The target is the ascorbate-specific PTS system EIIA component from Priestia.

Target sequence: MLIKLLSKNQRIMFEDKPITWVESIEKVSKPLLNESAIKESYVQKMIDNVNDLGPYIVIAPKIALAHARPEDGVNEMGLSLLVSKEPVKFSEKEEHNAQLIFALAATDSVSHLSLLSDLAQIFSDQANIDSLCELRTPEEVLQFISKCLGVVE

Starting binder: NKELTEAEILEAVREVAEELMPIAKKALKKNPDNPYIIDFFINLLEEILQFAPDDEDIKKLIEEYIEELKSQ

Backbone model:
Amino acid sequence: MLIKLLSKNQRIMFEDKPITWVESIEKVSKPLLNESAIKESYVQKMIDNVNDLGPYIVIAPKIALAHARPEDGVNEMGLSLLVSKEPVKFSEKEEHNAQLIFALAATDSVSHLSLLSDLAQIFSDQANIDSLCELRTPEEVLQFISKCLGVVE
Amino acid sequence: NKELTEAEILEAVREVAEELMPIAKKALKKNPDNPYIIDFFINLLEEILQFAPDDEDIKKLIEEYIEELKSQ
């Protein structure tokens, strides 16, 4: 499921310049917006959630999973990834810095839970996170994720 | 209509929680007592619990998994 969603049109992006966490959420959401998988309200809700609830979307060092509820503006299931060269700061704490920023749009709670399991397989190994942060093309990212999930072995 | 029943959501929660624990144990076997792995899976289990309907069996299962990870 993870590879299928990320292999779609322009779902893996790269940023070389320092950006704010708001800018990171906006950028990573753009492919999903452009294909109408999500509404503008979904992007705004993800930003509001971080402001209201803190940086709970930082699920591990270097990794953020931006998401909201399906009713907040999801039309179709989607996943996009932004690989940032510079750490994006979600708070004053260094443990809330992220370089892998996902935007997750799920049409229901079951789809949301299924994607968490896929992500857990990859990110159970810190070395995989470190390696992903160094990749610079969509093809490299897809190849690496496929290897981690055992799809191409 | 795309409304999921409470039973369907509970089944999915159970399935994902049960998938996560073998993955966590495998990762910890490779790197015993790694706090990153422990914290990562606890955070995922807490996320799953947030989506779970109020069900005592599911809450107990997930809390047992979290305690297992904390105790290693």

Every structure and binding outcome here comes from computation, not from measurement.

## Ala12 and Glu19

The first candidate carries Ala12→Met and Glu19→Lys in the binder's first helix. Ala12 rests against target Val110, and Glu19 hydrogen-bonds to target Ser117. Is predicted binding lower or higher after these edits?

Lower, so the starting binder remains the working design. Met12 still meets Val110, but Lys19 only grazes Ser117, and binder Tyr36 loses a hydrogen bond to the target backbone. The lost bonds may explain the decline.

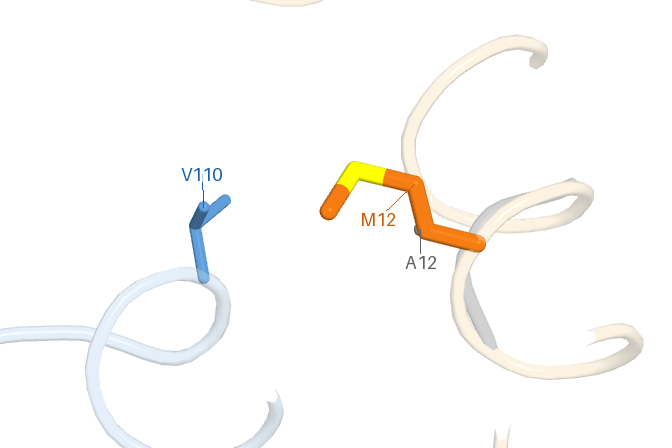
Ala12→Met near target Val110, with the old binder laid onto the new pose, the old side chain gray, the new one orange and the target blue. The close-ups each come from a single predicted structure, whose polar contacts are dashed; the discussion ignores those that don't recur across predictions.

## Glu19, Tyr36 and Asn43

In the binder's second helix, Tyr36 lies against target Ala60, Pro61, Gln126 and Ile129. Tyr36 and Asn43 hydrogen-bond to the target backbone at Phe123 and Ile59 respectively, while Glu19 bonds to target Ser117. Do Glu19→Ala, Tyr36→Lys and Asn43→Asp sacrifice binding strength?

Yes, a great deal of predicted strength is lost, and no reliable bound arrangement emerges. Changing three hydrogen-bonding residues while putting a charge on a largely nonpolar patch is probably too disruptive.

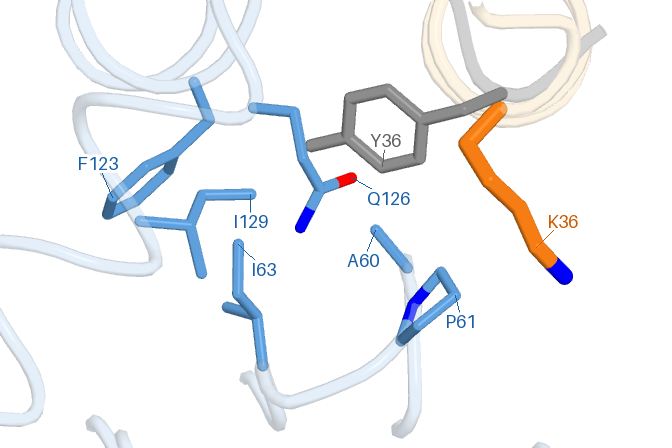
Tyr36→Lys, laid onto the earlier pose, near target Pro61, Phe123 and Gln126.

## Tyr36 alone

Is Tyr36→Thr, which takes the binder's ring off that same patch, tolerated without loss of affinity?

No, predicted affinity falls. Thr36 reaches only target Pro61, and the bond to the backbone of target Phe123 disappears. Threonine seems too short to cover this surface.

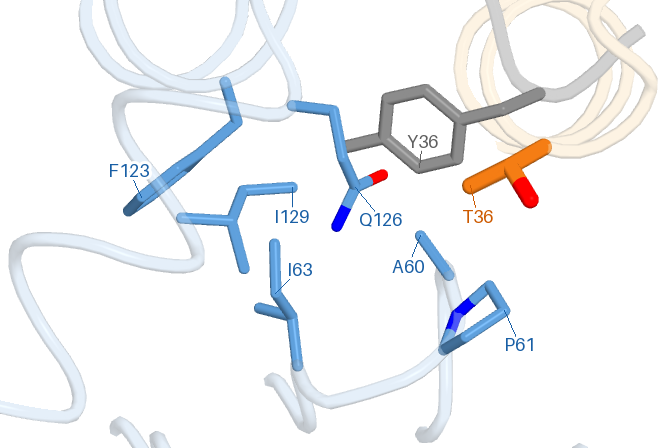
Tyr36→Thr near target Ala60, Pro61, Phe123 and Gln126.

## Leu4, Leu44 and Phe51

Leu4, in the binder's opening loop, touches target Asp108 and Val110. On the second helix, Leu44 meets target Ala120 and Phe51 meets target His112. Do Leu4→Lys, Leu44→Phe and Phe51→Trp reduce the binder's affinity?

Yes, they are predicted to reduce it. The complex is too uncertain for its contacts to be read. The larger rings may crowd the interface, or lysine may suit Val110 poorly, but no single edit can be blamed.

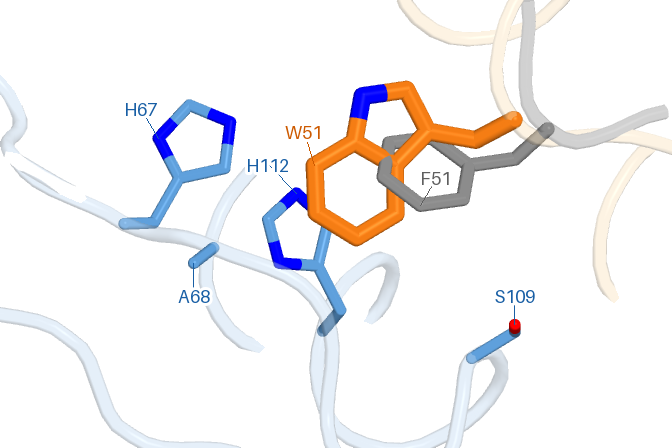
Phe51→Trp, laid onto the earlier pose, near target His67, Ser109 and His112.

## Leu4, Lys25 and Tyr36

Binder Leu4 sits by target Asp108 and Val110, Lys25 has no steady partner, and Tyr36 covers the patch around target Pro61. Were the binder to carry Leu4→Tyr, Lys25→Arg and Tyr36→Phe, how would it fare?

Likely better, and all three edits enter the working design. Tyr4 keeps the same partners, and Arg25 makes no lasting contact. Phe36 gives up the backbone hydrogen bond but stays against target Pro61 and Gln126. Elsewhere, binder Ile9 and Phe51 gain contact with target Ser109, and Phe51 also with target Leu113. This broader packing may account for the gain.

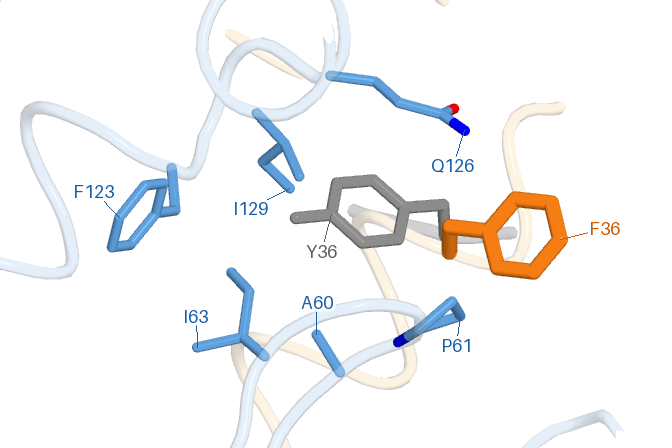
Tyr36→Phe near target Pro61, Phe123 and Gln126.

## Lys2, Val13 and Glu19

Binder Lys2 brushes target Asp108 from the opening loop. In the first helix, Val13 leans on target Leu113 and Glu19 bonds to target Ser117. Is modelled binding lower or higher after Lys2→Ala, Val13→Ile and Glu19→Asp?

Lower. Ala2 and Asp19 have no stable partners, Ile13 hardly reaches Leu113, and some packing elsewhere is lost. Aspartate keeps the charge of glutamate but is one carbon shorter, probably too short to reach Ser117.

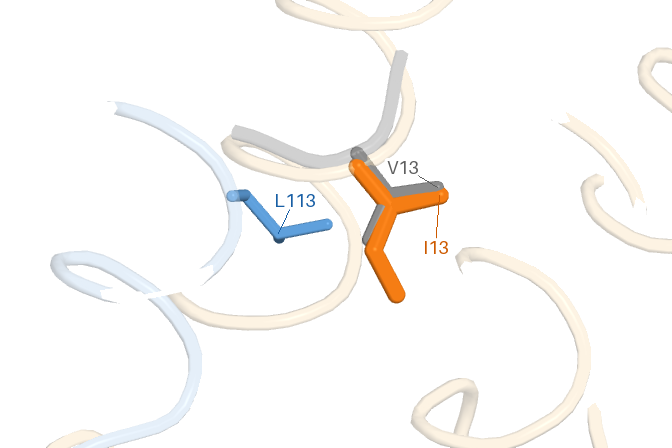
Val13→Ile beside target Leu113.

## Ile23, Asn43 and Leu44

Ile23, in the binder's first helix, touches target Gln121. Asn43 bonds to the backbone of target Ile59, and Leu44 covers target Ala120. Do Ile23→Leu, Asn43→Ala and Leu44→Arg sacrifice binding strength?

Yes, computed strength drops. Leu23 touches both Ala120 and Gln121, but Ala43 cannot make the side-chain hydrogen bond, and Arg44 shifts to Ile59. Losing that bond and bringing a charge into nonpolar packing are both plausible costs.

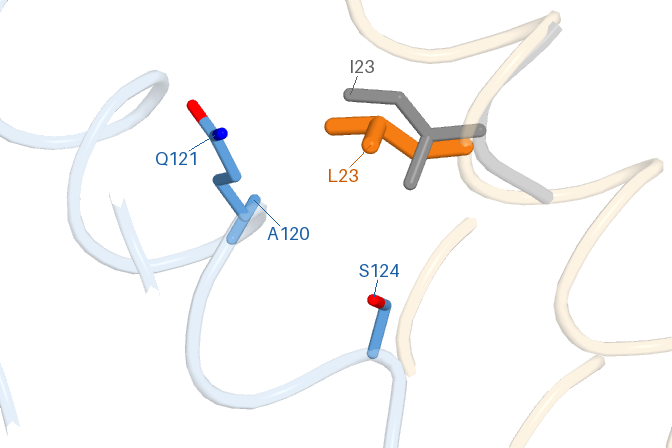
Ile23→Leu near target Ala120, Gln121 and Ser124.

## Lys30

In the working design, Lys30 of the first helix only skims target Asp125. Is Lys30→His tolerated without loss of affinity?

No, affinity is predicted to suffer. His30 makes no consistent contact with the target. Histidine is shorter and mostly neutral, so even a loose attraction between lysine and aspartate may have been useful.

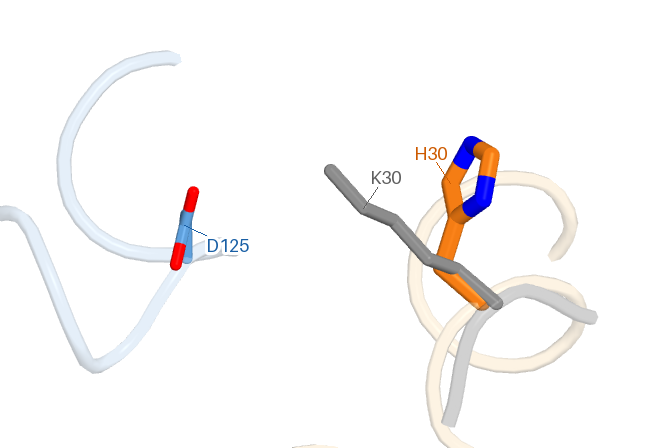
Lys30→His near target Asp125.

## Tyr4, Phe40 and Glu47

Binder Tyr4 meets target Asp108 and Val110. On the second helix, Phe40 nestles among target Ile59, Ala60, Ala120 and Phe123, while Glu47 bonds to target His67 and His112 and touches Leu116. Do Tyr4→Phe, Phe40→Met and Glu47→Pro reduce affinity?

Yes, predicted affinity falls sharply, and the binder cannot be placed with confidence. Proline is the natural suspect, since it disrupts helices and cannot make glutamate's bonds, although this candidate does not isolate it.

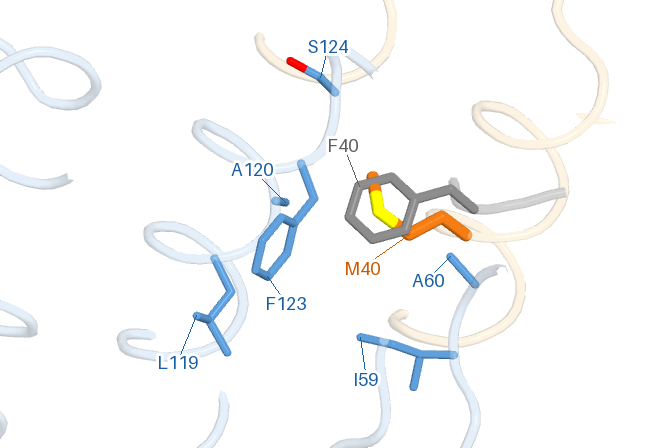
Phe40→Met near target Ile59, Ala60, Ala120 and Phe123.

## Phe40 alone

Phe40→Ser removes the binder's ring from among target Ile59, Ala60, Ala120 and Phe123. How would this candidate fare against the working design?

Likely on par, and the edit is not kept. Ser40 touches only Ala60, so the contacts do not explain the tie. Perhaps the bulky ring costs about as much in fit as it earns in packing.

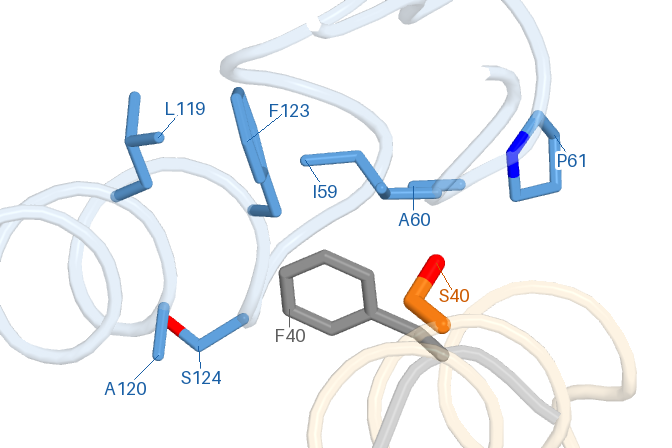
Phe40→Ser near target Ile59, Ala60, Ala120 and Phe123.

## Glu19, Phe36 and Glu47

Binder Glu19 bonds to target Ser117, Phe36 lies on target Pro61 and Gln126, and Glu47 engages target His67, His112 and Leu116. Is predicted binding lower or higher after Glu19→Asp, Phe36→Gln and Glu47→Asn?

Lower. Asp19 again loses Ser117, while Gln36 and Asn47 keep only faint contact with the old partners. These shorter or more polar side chains appear to loosen three parts of the interface at once.

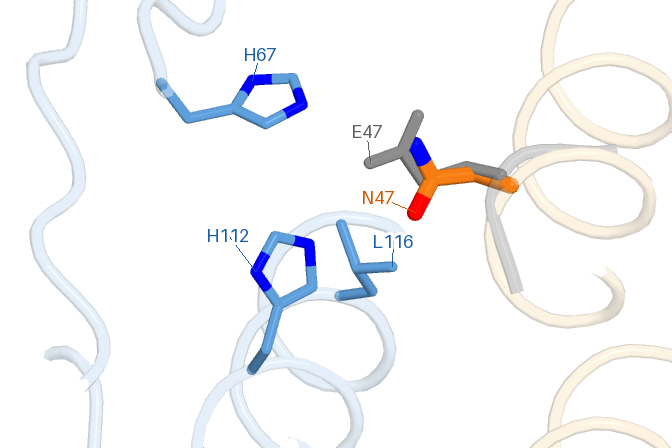
Glu47→Asn near target His67, His112 and Leu116.

## Ile23 and Asp39

Binder Ile23 rests on target Gln121, while Asp39, in the second helix, has no regular partner. Do Ile23→Met and Asp39→Thr sacrifice binding strength?

No, predicted strength improves, and both edits join the working design. Met23 spans target Ala120 and Gln121, and Thr39 lightly touches target Ile59. Flexible methionine may fit better, or removing a charge near Ile59 may help. Leu23 reached the same pair in a poorer candidate, so that reach alone guarantees nothing.

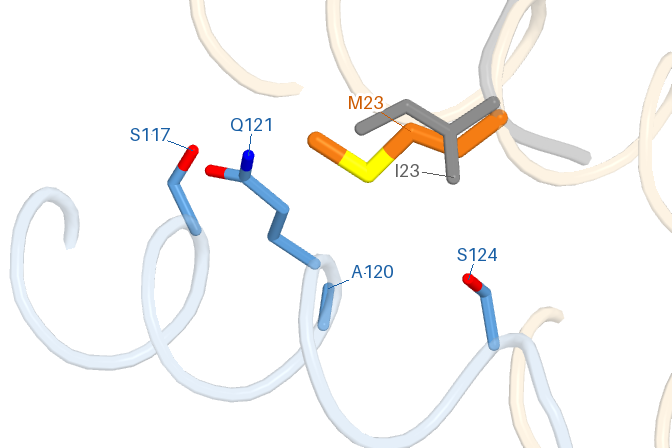
Ile23→Met near target Ser117, Ala120, Gln121 and Ser124.

## Phe40 revisited

Binder Phe40 still sits among target Ile59, Ala60, Ala120 and Phe123. Is Phe40→Leu tolerated without loss of affinity?

Yes, and computed affinity even improves, so the working design takes the edit. Leu40 keeps all those partners but Ala120. Binder Phe36 now reaches target Ile63, and binder Ile37 meets target Ser124. A smaller nonpolar side chain probably lets the helix settle while retaining packing that serine could not supply.

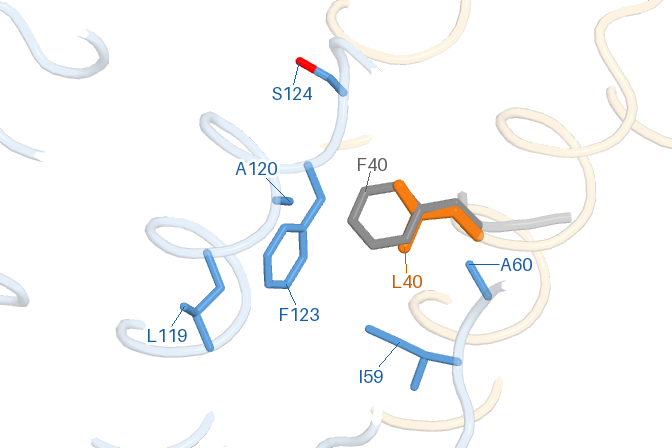
Phe40→Leu near target Ile59, Ala60, Phe123 and Ser124.

## Glu47 and Phe51

Binder Glu47 now bonds to target His67 and lies against it and Leu116. Phe51 covers target Ser109, His112 and Leu113. Do Glu47→Leu and Phe51→Glu reduce affinity?

No, predicted affinity stays about the same, and neither edit is kept. Leu47 holds Leu116 but loses His67. Glu51 preserves the ring's contacts and adds hydrogen bonds to Ser109 and His112, so polar contact seems to move along the helix without net benefit.

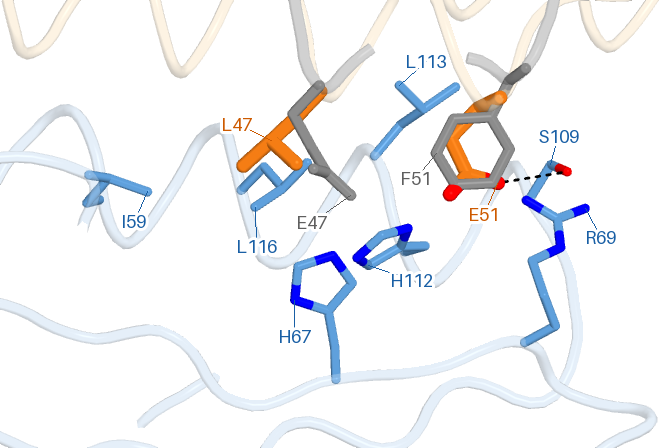
Phe51→Glu and Glu47→Leu near target His67, Ser109, His112 and Leu116.

## Asn34, Leu44 and Glu47

Asn34, in the loop between the binder's helices, grazes target Gln126. Leu44 touches target Ala120, and Glu47 meets target His67 and Leu116. Were the binder to carry Asn34→Gly, Leu44→Met and Glu47→Arg, how would it fare?

Likely far worse than the working design. Gly34 loses its contact, and binder Phe51 leaves target Leu113. Yet Met44 adds target Leu116 and Leu119, and Arg47 bonds to target His67 and the backbone of target Tyr56. The contacts do not explain so large a fall; a floppier loop or the reversed charge might contribute.

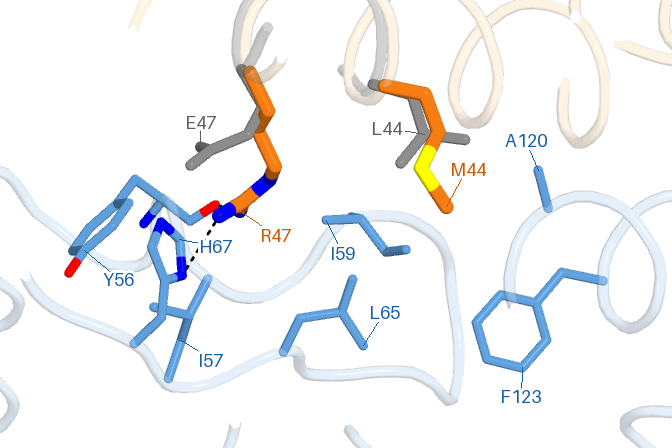
Glu47→Arg and Leu44→Met near target Tyr56, His67 and Ala120.

## Ile48

Ile48, in the binder's second helix, presses against target Leu113. Is expected binding lower or higher after Ile48→Ala?

Lower. Ala48 only brushes target Leu113 and Leu116, and binder Phe51 loses Leu113 too. Isoleucine's bulk probably both covers that leucine and supports the neighboring ring.

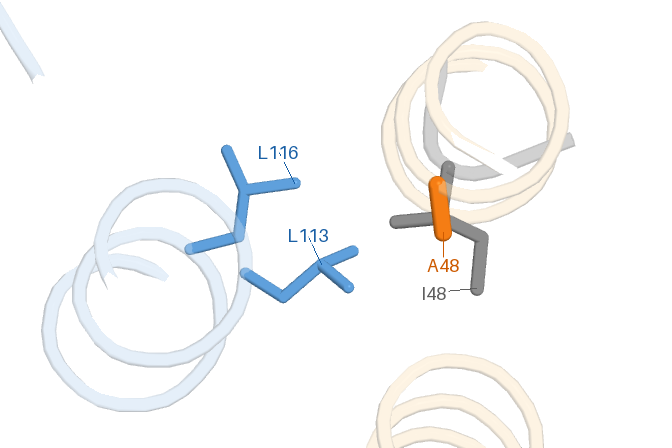
Ile48→Ala near target Leu113 and Leu116.

## Asn1 and Phe51

Asn1, at the binder's tip, touches target Thr107, and Phe51 lies over target Ser109, His112 and Leu113. Do Asn1→Ser and Phe51→Glu sacrifice binding strength?

No, predicted strength is essentially preserved, and the working design stays as it is. Glu51 keeps those partners and bonds to Ser109, while Ser1 leaves Thr107 and binder Glu47 loses target Leu116. The gains and losses may cancel.

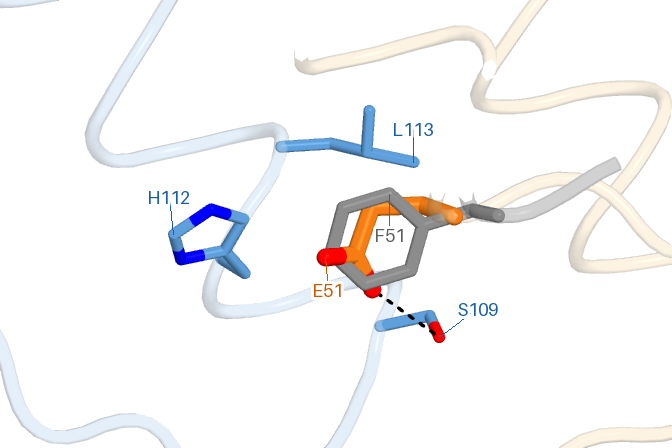
Phe51→Glu near target Ser109, His112 and Leu113.

## What the target wants

The best design overall is the one completed by Phe40→Leu, which also carries Leu4→Tyr, Ile23→Met, Lys25→Arg, Tyr36→Phe and Asp39→Thr. It is predicted to bind far better than the start, with a confidently modelled interface.

Final binder: NKEYTEAEILEAVREVAEELMPMARKALKKNPDNPFIITLFINLLEEILQFAPDDEDIKKLIEEYIEELKSQ

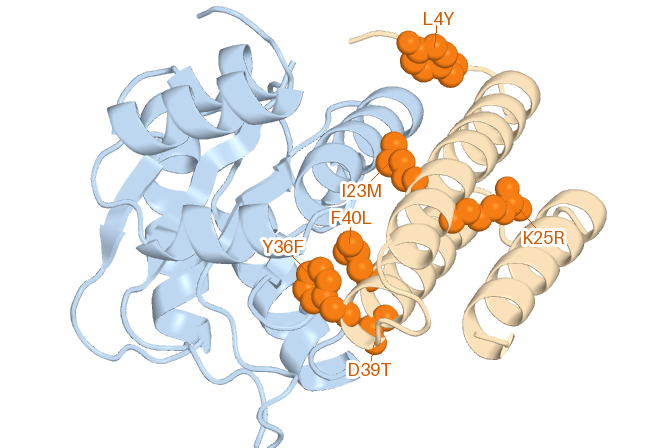
The final complex, with the target pale blue, the binder pale orange and side chains that differ from the start as orange spheres.

The predictions favor a largely nonpolar second helix with well-sized side chains. That means an aromatic ring at binder position 36 against target Pro61, leucine at 40 beside target Ile59 and Phe123, and isoleucine's bulk at 48 on target Leu113. Binder Tyr4 near target Val110 and Met23 near target Gln121 also belong to improved candidates, though neither was tested alone.

Among the binder's polar residues, the predictions favor Lys30 near target Asp125 and, on evidence from combined edits only, Glu19 reaching target Ser117 and Asn43 bonding to the target backbone. There is some latitude at 47 and 51, where candidates with Glu51 hold level with either glutamate or leucine at 47.

They disfavor small or polar replacements at 36 and trimming 48 to alanine. Replacing Leu44, or putting proline, arginine or asparagine at 47, appears only in poorer candidates, always alongside other edits, so these are best avoided even where they add contacts.